A Minibinder for the Beta Subunit of Nocardia RNA Polymerase

Look first at a phenylalanine on one of the target's helices, its ring surrounded by side chains from three helices of the binder. Nearby lies a polar stretch rich in arginine. The target is the beta subunit of DNA-directed RNA polymerase from Nocardia, or possibly one domain of it, and the binder has 82 residues. Every structure and outcome here is computed, and none is measured.

Here is the target: MAMVDDTLGAITMPAELAARVRLHMQRQGIRLGPIISHPRSSRWTWLVRPDIPDDVATFARLFRAQIAVARPGGEIALPSPVRRHRGFRCWSQAPADGYRPSGMVVLTAVDACGGLSRRHRC

And here is the starting binder: SKKSKEELKAAYNRAQNYHIELYNIIDEESDEESELRSSIESFPSALAKKPKTVKKEGKKLIKKLGKKYKDPIEEMAEVAFQ

Predicted structure:
């Protein structure tokens, strides 16, 4: 477990959206940084630099879109160095050199992929 | 019933962390329970829908997880439509 602080943040989103965000960032030449897969809940978590301001309207949109931004006092569950079970969280993109993208950059990519759109029906 | 701007910010900050904690619960389960996993997935899905749906799914989730999660789940449901 890692604590959210002034150097480490996280954004968790549905895996289907995350796959689109990953492709979008790659097309834009943006380094991905570390990404955790949560197979049991069908989610990915980006590890980011925590630069997302406290904005109620933004958080309301994220919350309704099933996107969570880890906040101070929260904990980030990291992959285990020892395998637990097949569905346990694992690295989709392993950390390499300490790089983490800006949280705002990741959220901008989410928005570009339509991840903040309100949906009533398919 | 009216929250100040600072109280609303604090509530959303807690709700963001609670949302992540729900997924950690799913990850940590040694046995996969389809009903528990389904219930945890249904509650965040309801956040995109209607207040009545969110309340209904929140009550189901509290019943499965226990009273420790009552206040966090009720707060998430409350802030979803502020």
């Amino acid at each position: 477990m890692a604590m959210v602080d002034d150097t480490l943040g996280a954004i968790t989103m549905p895996a289907e959206l995350a796959a689109r965000v990953r492709l979008h960032m790659q097309r834009q030449g943006i380094r991905l940084g570390p990404i955790i897969s949560h197979p049991r809940s069908s989610r990915w978590t980006w590890l980011v630099r925590p630069d997302i301001p406290d904005d109620v309207a933004t958080f309301a949109r994220l919350f309704r879109a099933q996107i969570a931004v880890a906040r101070p006092g929260g904990e980030i569950a990291l992959p285990s160095p020892v395998r637990r079970h097949r569905g346990f969280r694992c690295w989709s993109q392993a950390p390499a050199d300490g790089y983490r993208p800006s949280g705002m950059v990741v959220l901008t990519a989410v928005d570009a992929c339509g991840g903040l759109s309100r949906r009533h029906r398919c | 019933s009216k929250k100040s701007k600072e109280e609303l910010k604090a509530a959303y900050n807690r709700a963001q962390n609670y949302h992540i904690e729900l997924y950690n619960i799913i990850d940590e389960e040694s046995d996969e329970e389809s009903e528990l996993r389904s219930s945890i997935e249904s509650f965040p899905s309801a956040l995109a829908k209607k207040p009545k749906t969110v309340k209904k799914e929140g009550k189901k989730l509290i019943k499965k997880l226990g009273k420790k999660y009552k206040d966090p789940i009720e707060e998430m449901a409350e802030v979803a439509f502020q």

Our phenylalanine is target F63. The binder's first helix runs from target V56, past F63 and R71, toward R40 and R89. Each candidate edits the parent, meaning the best binder so far, and its edits are carried forward only if it becomes the new parent.

We begin with V79Y and F81A, which score below the parent. V79, on the fourth helix, rests against target F63, whereas tyrosine finds no lasting contact, perhaps being too bulky. Alanine gives up the terminal loop's faint contact with target R64, and binder A80 loses its backbone hydrogen bond to that arginine.

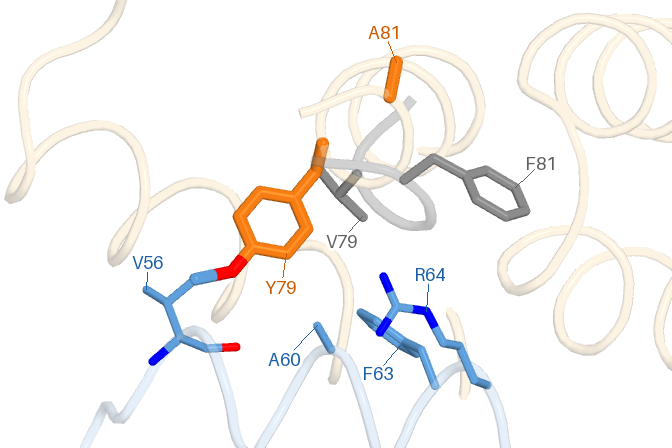
V79Y and F81A near target F63 and R64, with old side chains gray, new ones orange and target residues blue. These views use one predicted model apiece and draw its polar contacts as dashes; the text follows the consensus of the predictions, so the two can differ.

With Y12K and L47W, predicted binding is essentially unchanged. On the first helix, lysine loses target A60 but keeps V56 and F59, plausibly through its hydrocarbon stem. On the second, tryptophan takes over leucine's nonpolar contact with target F63.

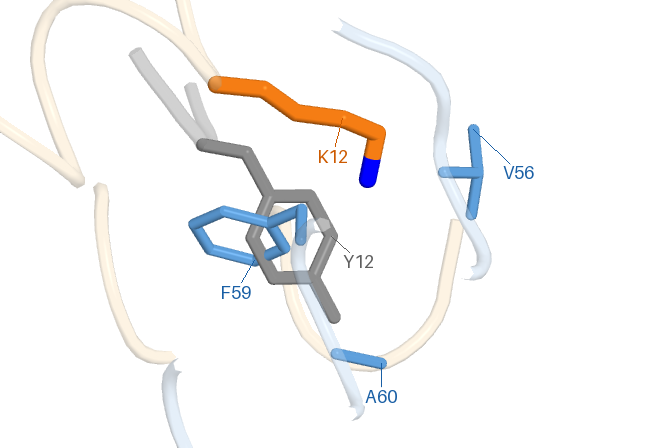
Y12K beside target V56, F59 and A60.

Next, K9F, L47K and V79I give a far poorer predicted binder. The model cannot place it reliably. In the parent, K9 lies against target D54 and V56, while L47 and V79 meet F63. A charge beside that ring is a reasonable suspect, but the edits are not separated.

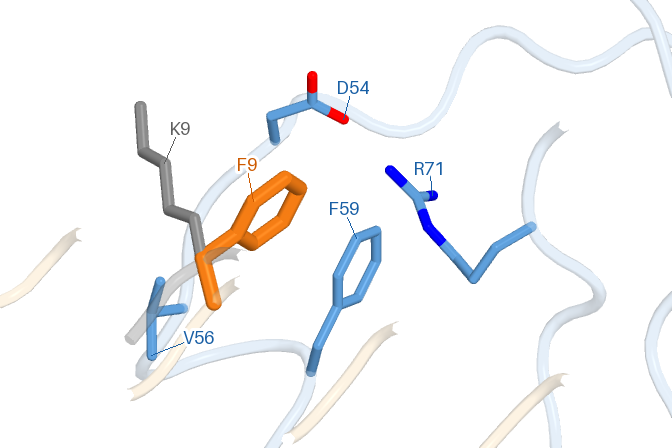
K9F near target D54, V56 and F59.

The candidate with N13Q and Y23N is predicted to bind worse, and its placement is uncertain too. Both edits alter hydrogen-bonding residues on the first helix: N13 bonds to target R71, and Y23 to R43. Asparagine may lack tyrosine's reach.

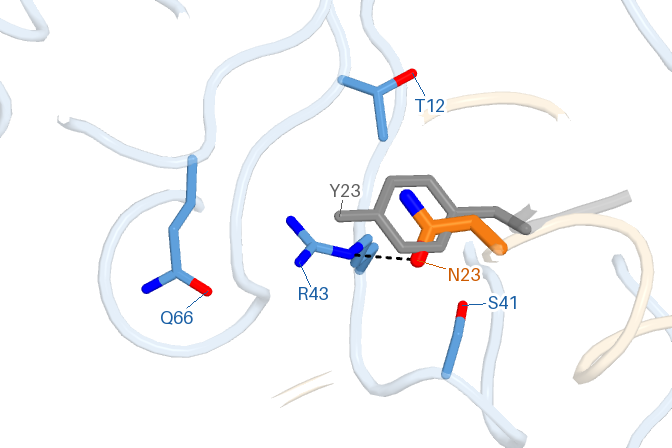
Y23N near target S41 and R43.

N17V with A48E scores below the parent. N17 hydrogen-bonds to the backbone of target R71, which valine's side chain cannot do, and the contact disappears. Glutamate, on the second helix, settles against target R64, apparently without making up for the losses.

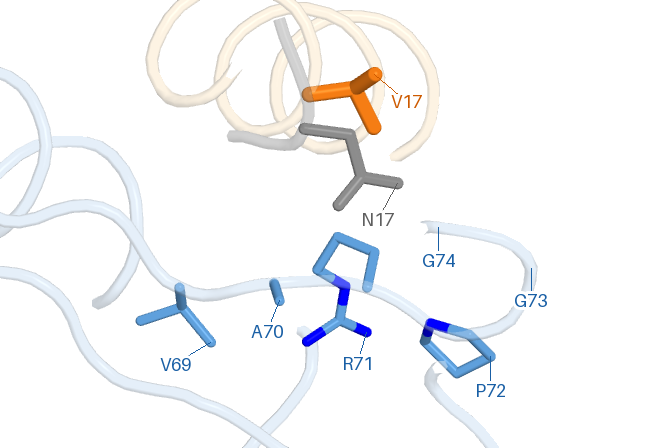
N17V beside the target loop around R71.

Now take E29L and K49E. Predicted binding is improved, and this becomes the parent. Loop residue 29 bonds to target R40 through its backbone, so leucine preserves the bond. On the second helix, E49 just grazes target R119, where lysine had no regular partner. Removing a positive charge near arginines might help, but these contacts hardly explain the gain.

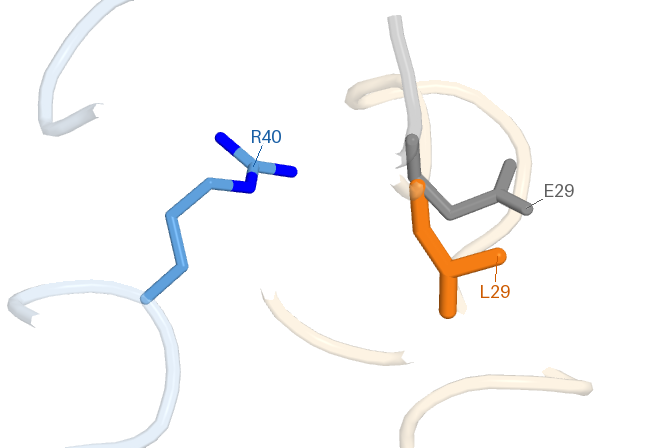
E29L beside target R40.

I25Q and D71K together score far below this parent. Neither position, on the first and fourth helices respectively, holds a contact with the target before or after. The interface offers no clear explanation; an effect on the binder's own fold is possible.

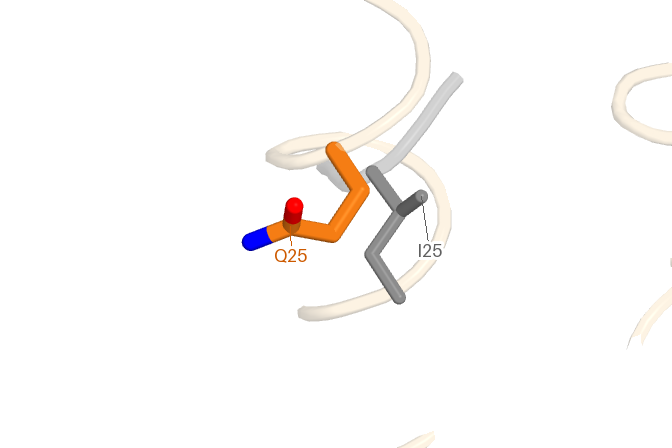
I25Q, with no target residue close enough to draw.

K5Y with A48N scores about level with the parent. Tyrosine, early in the first helix, newly reaches target V56, and asparagine hydrogen-bonds to the backbone of target R64. Notice that added contacts need not bring a predicted gain.

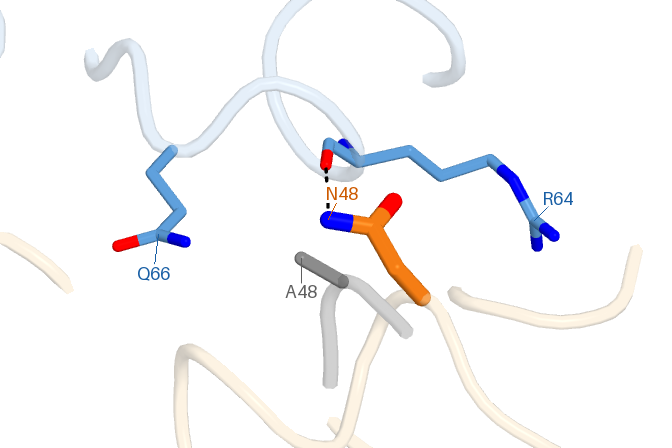
A48N beside target R64 and Q66.

Y23V and A48L make a poorer predicted binder. Valine touches target H38 but gives up tyrosine's hydrogen bond and packing with R43. Leucine lies against target R64 and Q66, while binder H19 loses F63. Both replacements of Y23 accompany a decline, suggesting that its long, hydroxyl-tipped side chain matters.

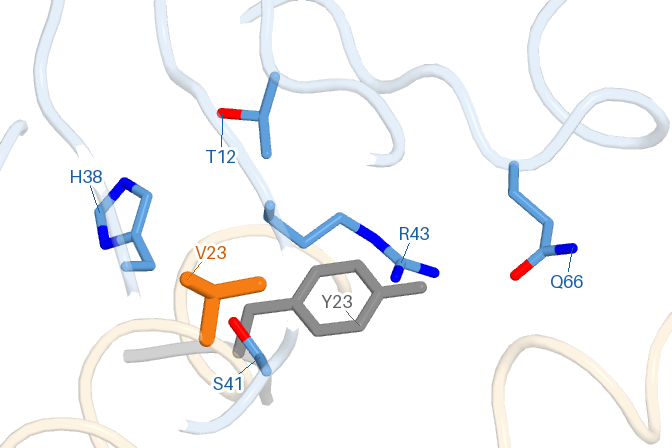
Y23V near target H38 and R43.

Predicted binding holds about steady with Y12F, N13Q and F81W. Phenylalanine keeps the contacts with target V56, F59 and A60, so the hydroxyl seems dispensable there. N13 in this parent bonds to both target D54 and R71; glutamine keeps the D54 bond and still lies against R71. Tryptophan leans on target R64. This tolerance of N13Q points toward Y23N in their earlier pairing.

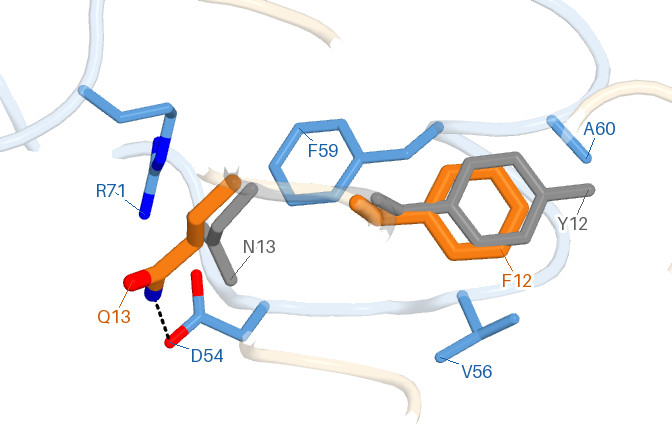
Y12F and N13Q near target D54, V56, F59 and R71.

When K9F comes with N17K, predicted binding is reduced. Phenylalanine retains the contacts with target D54 and V56. Lysine loses the hold on target R71, and binder Q16 stops packing against that arginine too. A short, neutral amide probably suits this spot better.

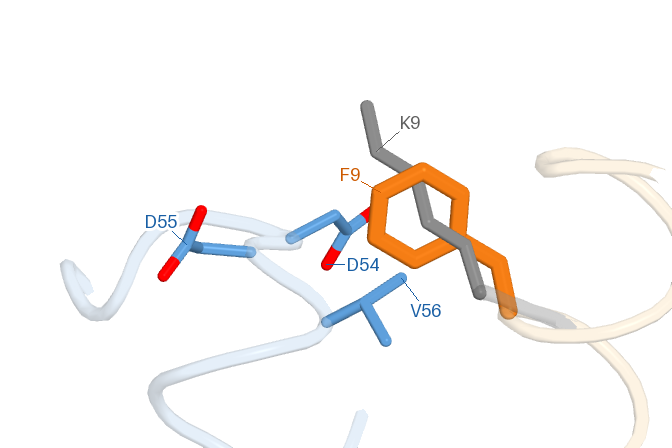
K9F beside target D54 and V56.

D31K with A48V is predicted to bind far worse, and no dependable arrangement emerges. In the parent, D31, in the loop after the first helix, forms a salt bridge with target R40. Lysine would turn attraction into repulsion, although valine, branched and awkward in a helix, may also contribute.

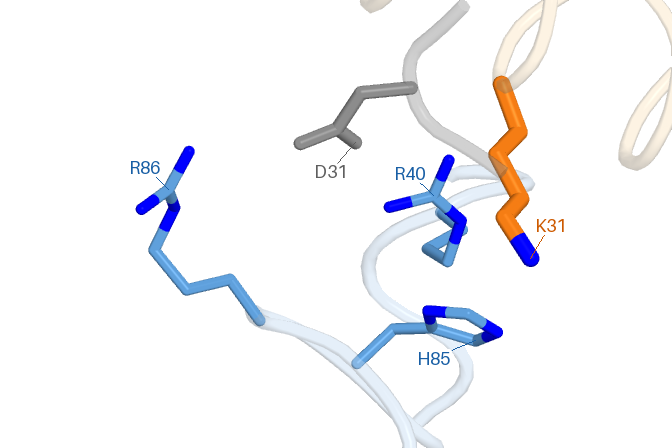
D31K near target R40 and R86, laid onto the parent's pose.

The combination of L8H, E49A and F81P scores below the parent. Leucine covers target V56, which the more polar histidine only brushes. Alanine drops the faint contact with target R119. With proline next door, binder A80 loses its backbone bond to target R64. Any of these could matter.

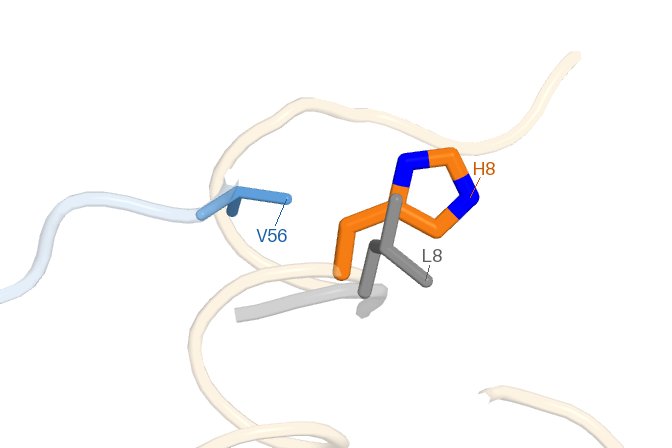
L8H beside target V56.

N13Y, N17M and E28I yield a much poorer predicted binder. Tyrosine keeps the bond to target D54 and reaches F59, but no longer bonds to R71. Methionine loses R71 altogether. Isoleucine, at the end of the first helix, gives up salt bridges to target R84 and R89 and packing against F88.

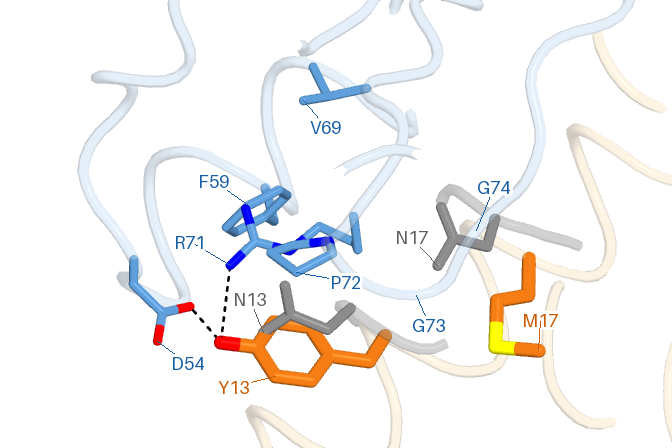
N13Y and N17M near target D54, F59 and R71.

With E28G and E49S, predicted binding barely moves. Glycine surrenders those same salt bridges and the F88 contact, while serine leaves target R119. So E28's contacts look expendable, and the previous drop more plausibly involves the lost bonds to R71.

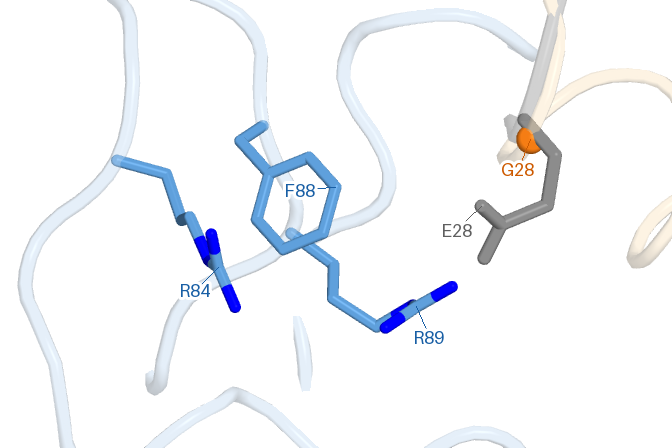
E28G near target R84, F88 and R89.

L47Q with F81W scores far below the parent, leaving the binder's placement unresolved. F81W was tolerated in other company, so suspicion falls on glutamine, which puts a polar amide where leucine met the ring of target F63.

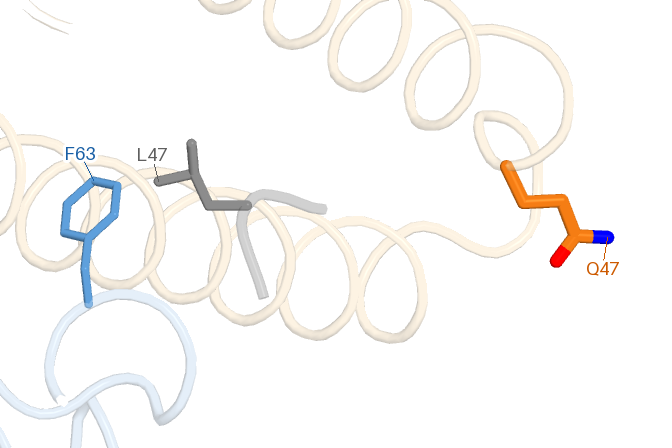
L47Q beside target F63, laid onto the parent's pose.

For I20L, D27R and D31L, predicted binding is greatly reduced, again without a trustworthy model of the complex. In the parent, I20 sits against target A68 and A70. D27 hydrogen-bonds to target H38 and S41 and pairs with R89, while D31 pairs with R40. Removing both acids and adding an arginine likely clashes with this positive surface.

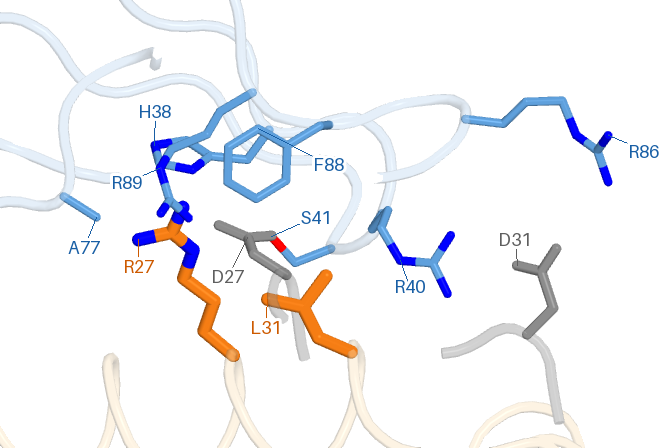
D27R and D31L near target H38, R40 and R89, laid onto the parent's pose.

L29E, restoring the original glutamate, comes with M76F, and the pair is predicted to bind far worse. Residue 29 keeps its backbone bond to target R40, but binder D31 loses its salt bridge there. On the fourth helix, phenylalanine meets target F63 as methionine did, while binder V79 loses that contact. Crowding around the ring is one possible cause.

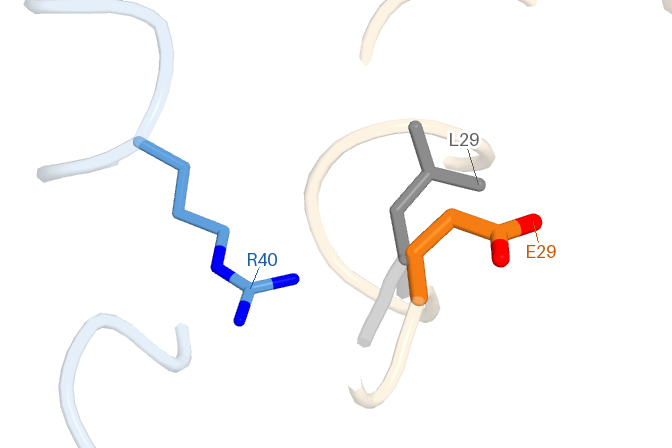
L29E beside target R40.

K9I, P44L and T53S score above the parent, and all are carried forward. Isoleucine stays against target D54 but leaves V56. Leucine, like proline, only skims target Q66, and loop residue 53 remains out of contact. Binder D27 gains a bond to the backbone of target S41. Removing proline may steady the second helix, but the contacts do not settle the cause.

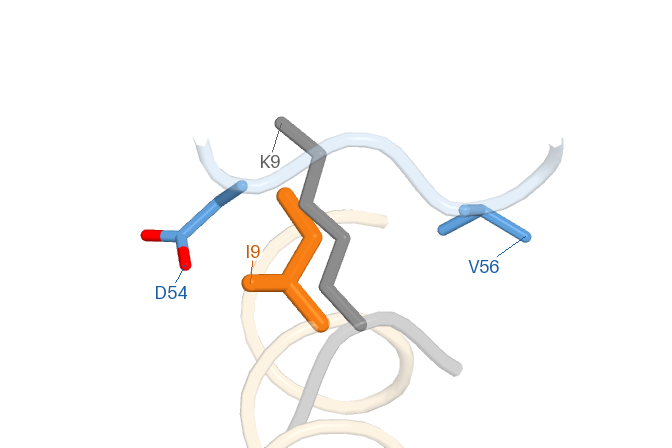
K9I near target D54 and V56.

That candidate is the best overall. It carries K9I, E29L, P44L, K49E and T53S, scores far above the starting binder, and has a confidently predicted interface.

Here is its sequence: SKKSKEELIAAYNRAQNYHIELYNIIDELSDEESELRSSIESFLSALAEKPKSVKKEGKKLIKKLGKKYKDPIEEMAEVAFQ

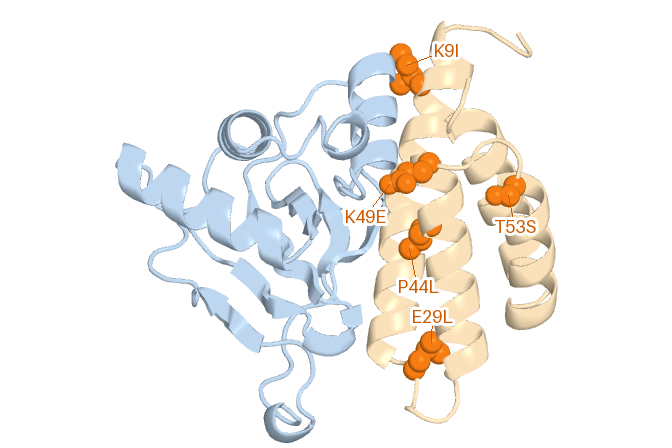
The final complex, with the target pale blue, the binder pale orange and side chains that differ from the start as orange spheres.

So what does this target want? Every candidate combines edits, so the lessons for single positions are inferences. The predictions favor nonpolar cover for target F63, with leucine or tryptophan at binder position 47 and the original M76 and V79 alongside. They favor leucine at 8 against target V56, and a ring or long hydrocarbon stem at 12 against F59.

Along the polar stretch, they favor an amide at binder position 13 near target D54 and R71, asparagine at 17 for the R71 backbone, and tyrosine at 23 for R43. Aspartates at 27 and 31 suit target R89 and R40, while binder E28 seems optional. The predictions argue against polar residues at 47, aromatic bulk at 76 or 79, replacing N17, shortening Y23, and positive charge at 27 or 31. Both predicted gains come from edits at the margins of the interface or beyond, with these central residues left in place.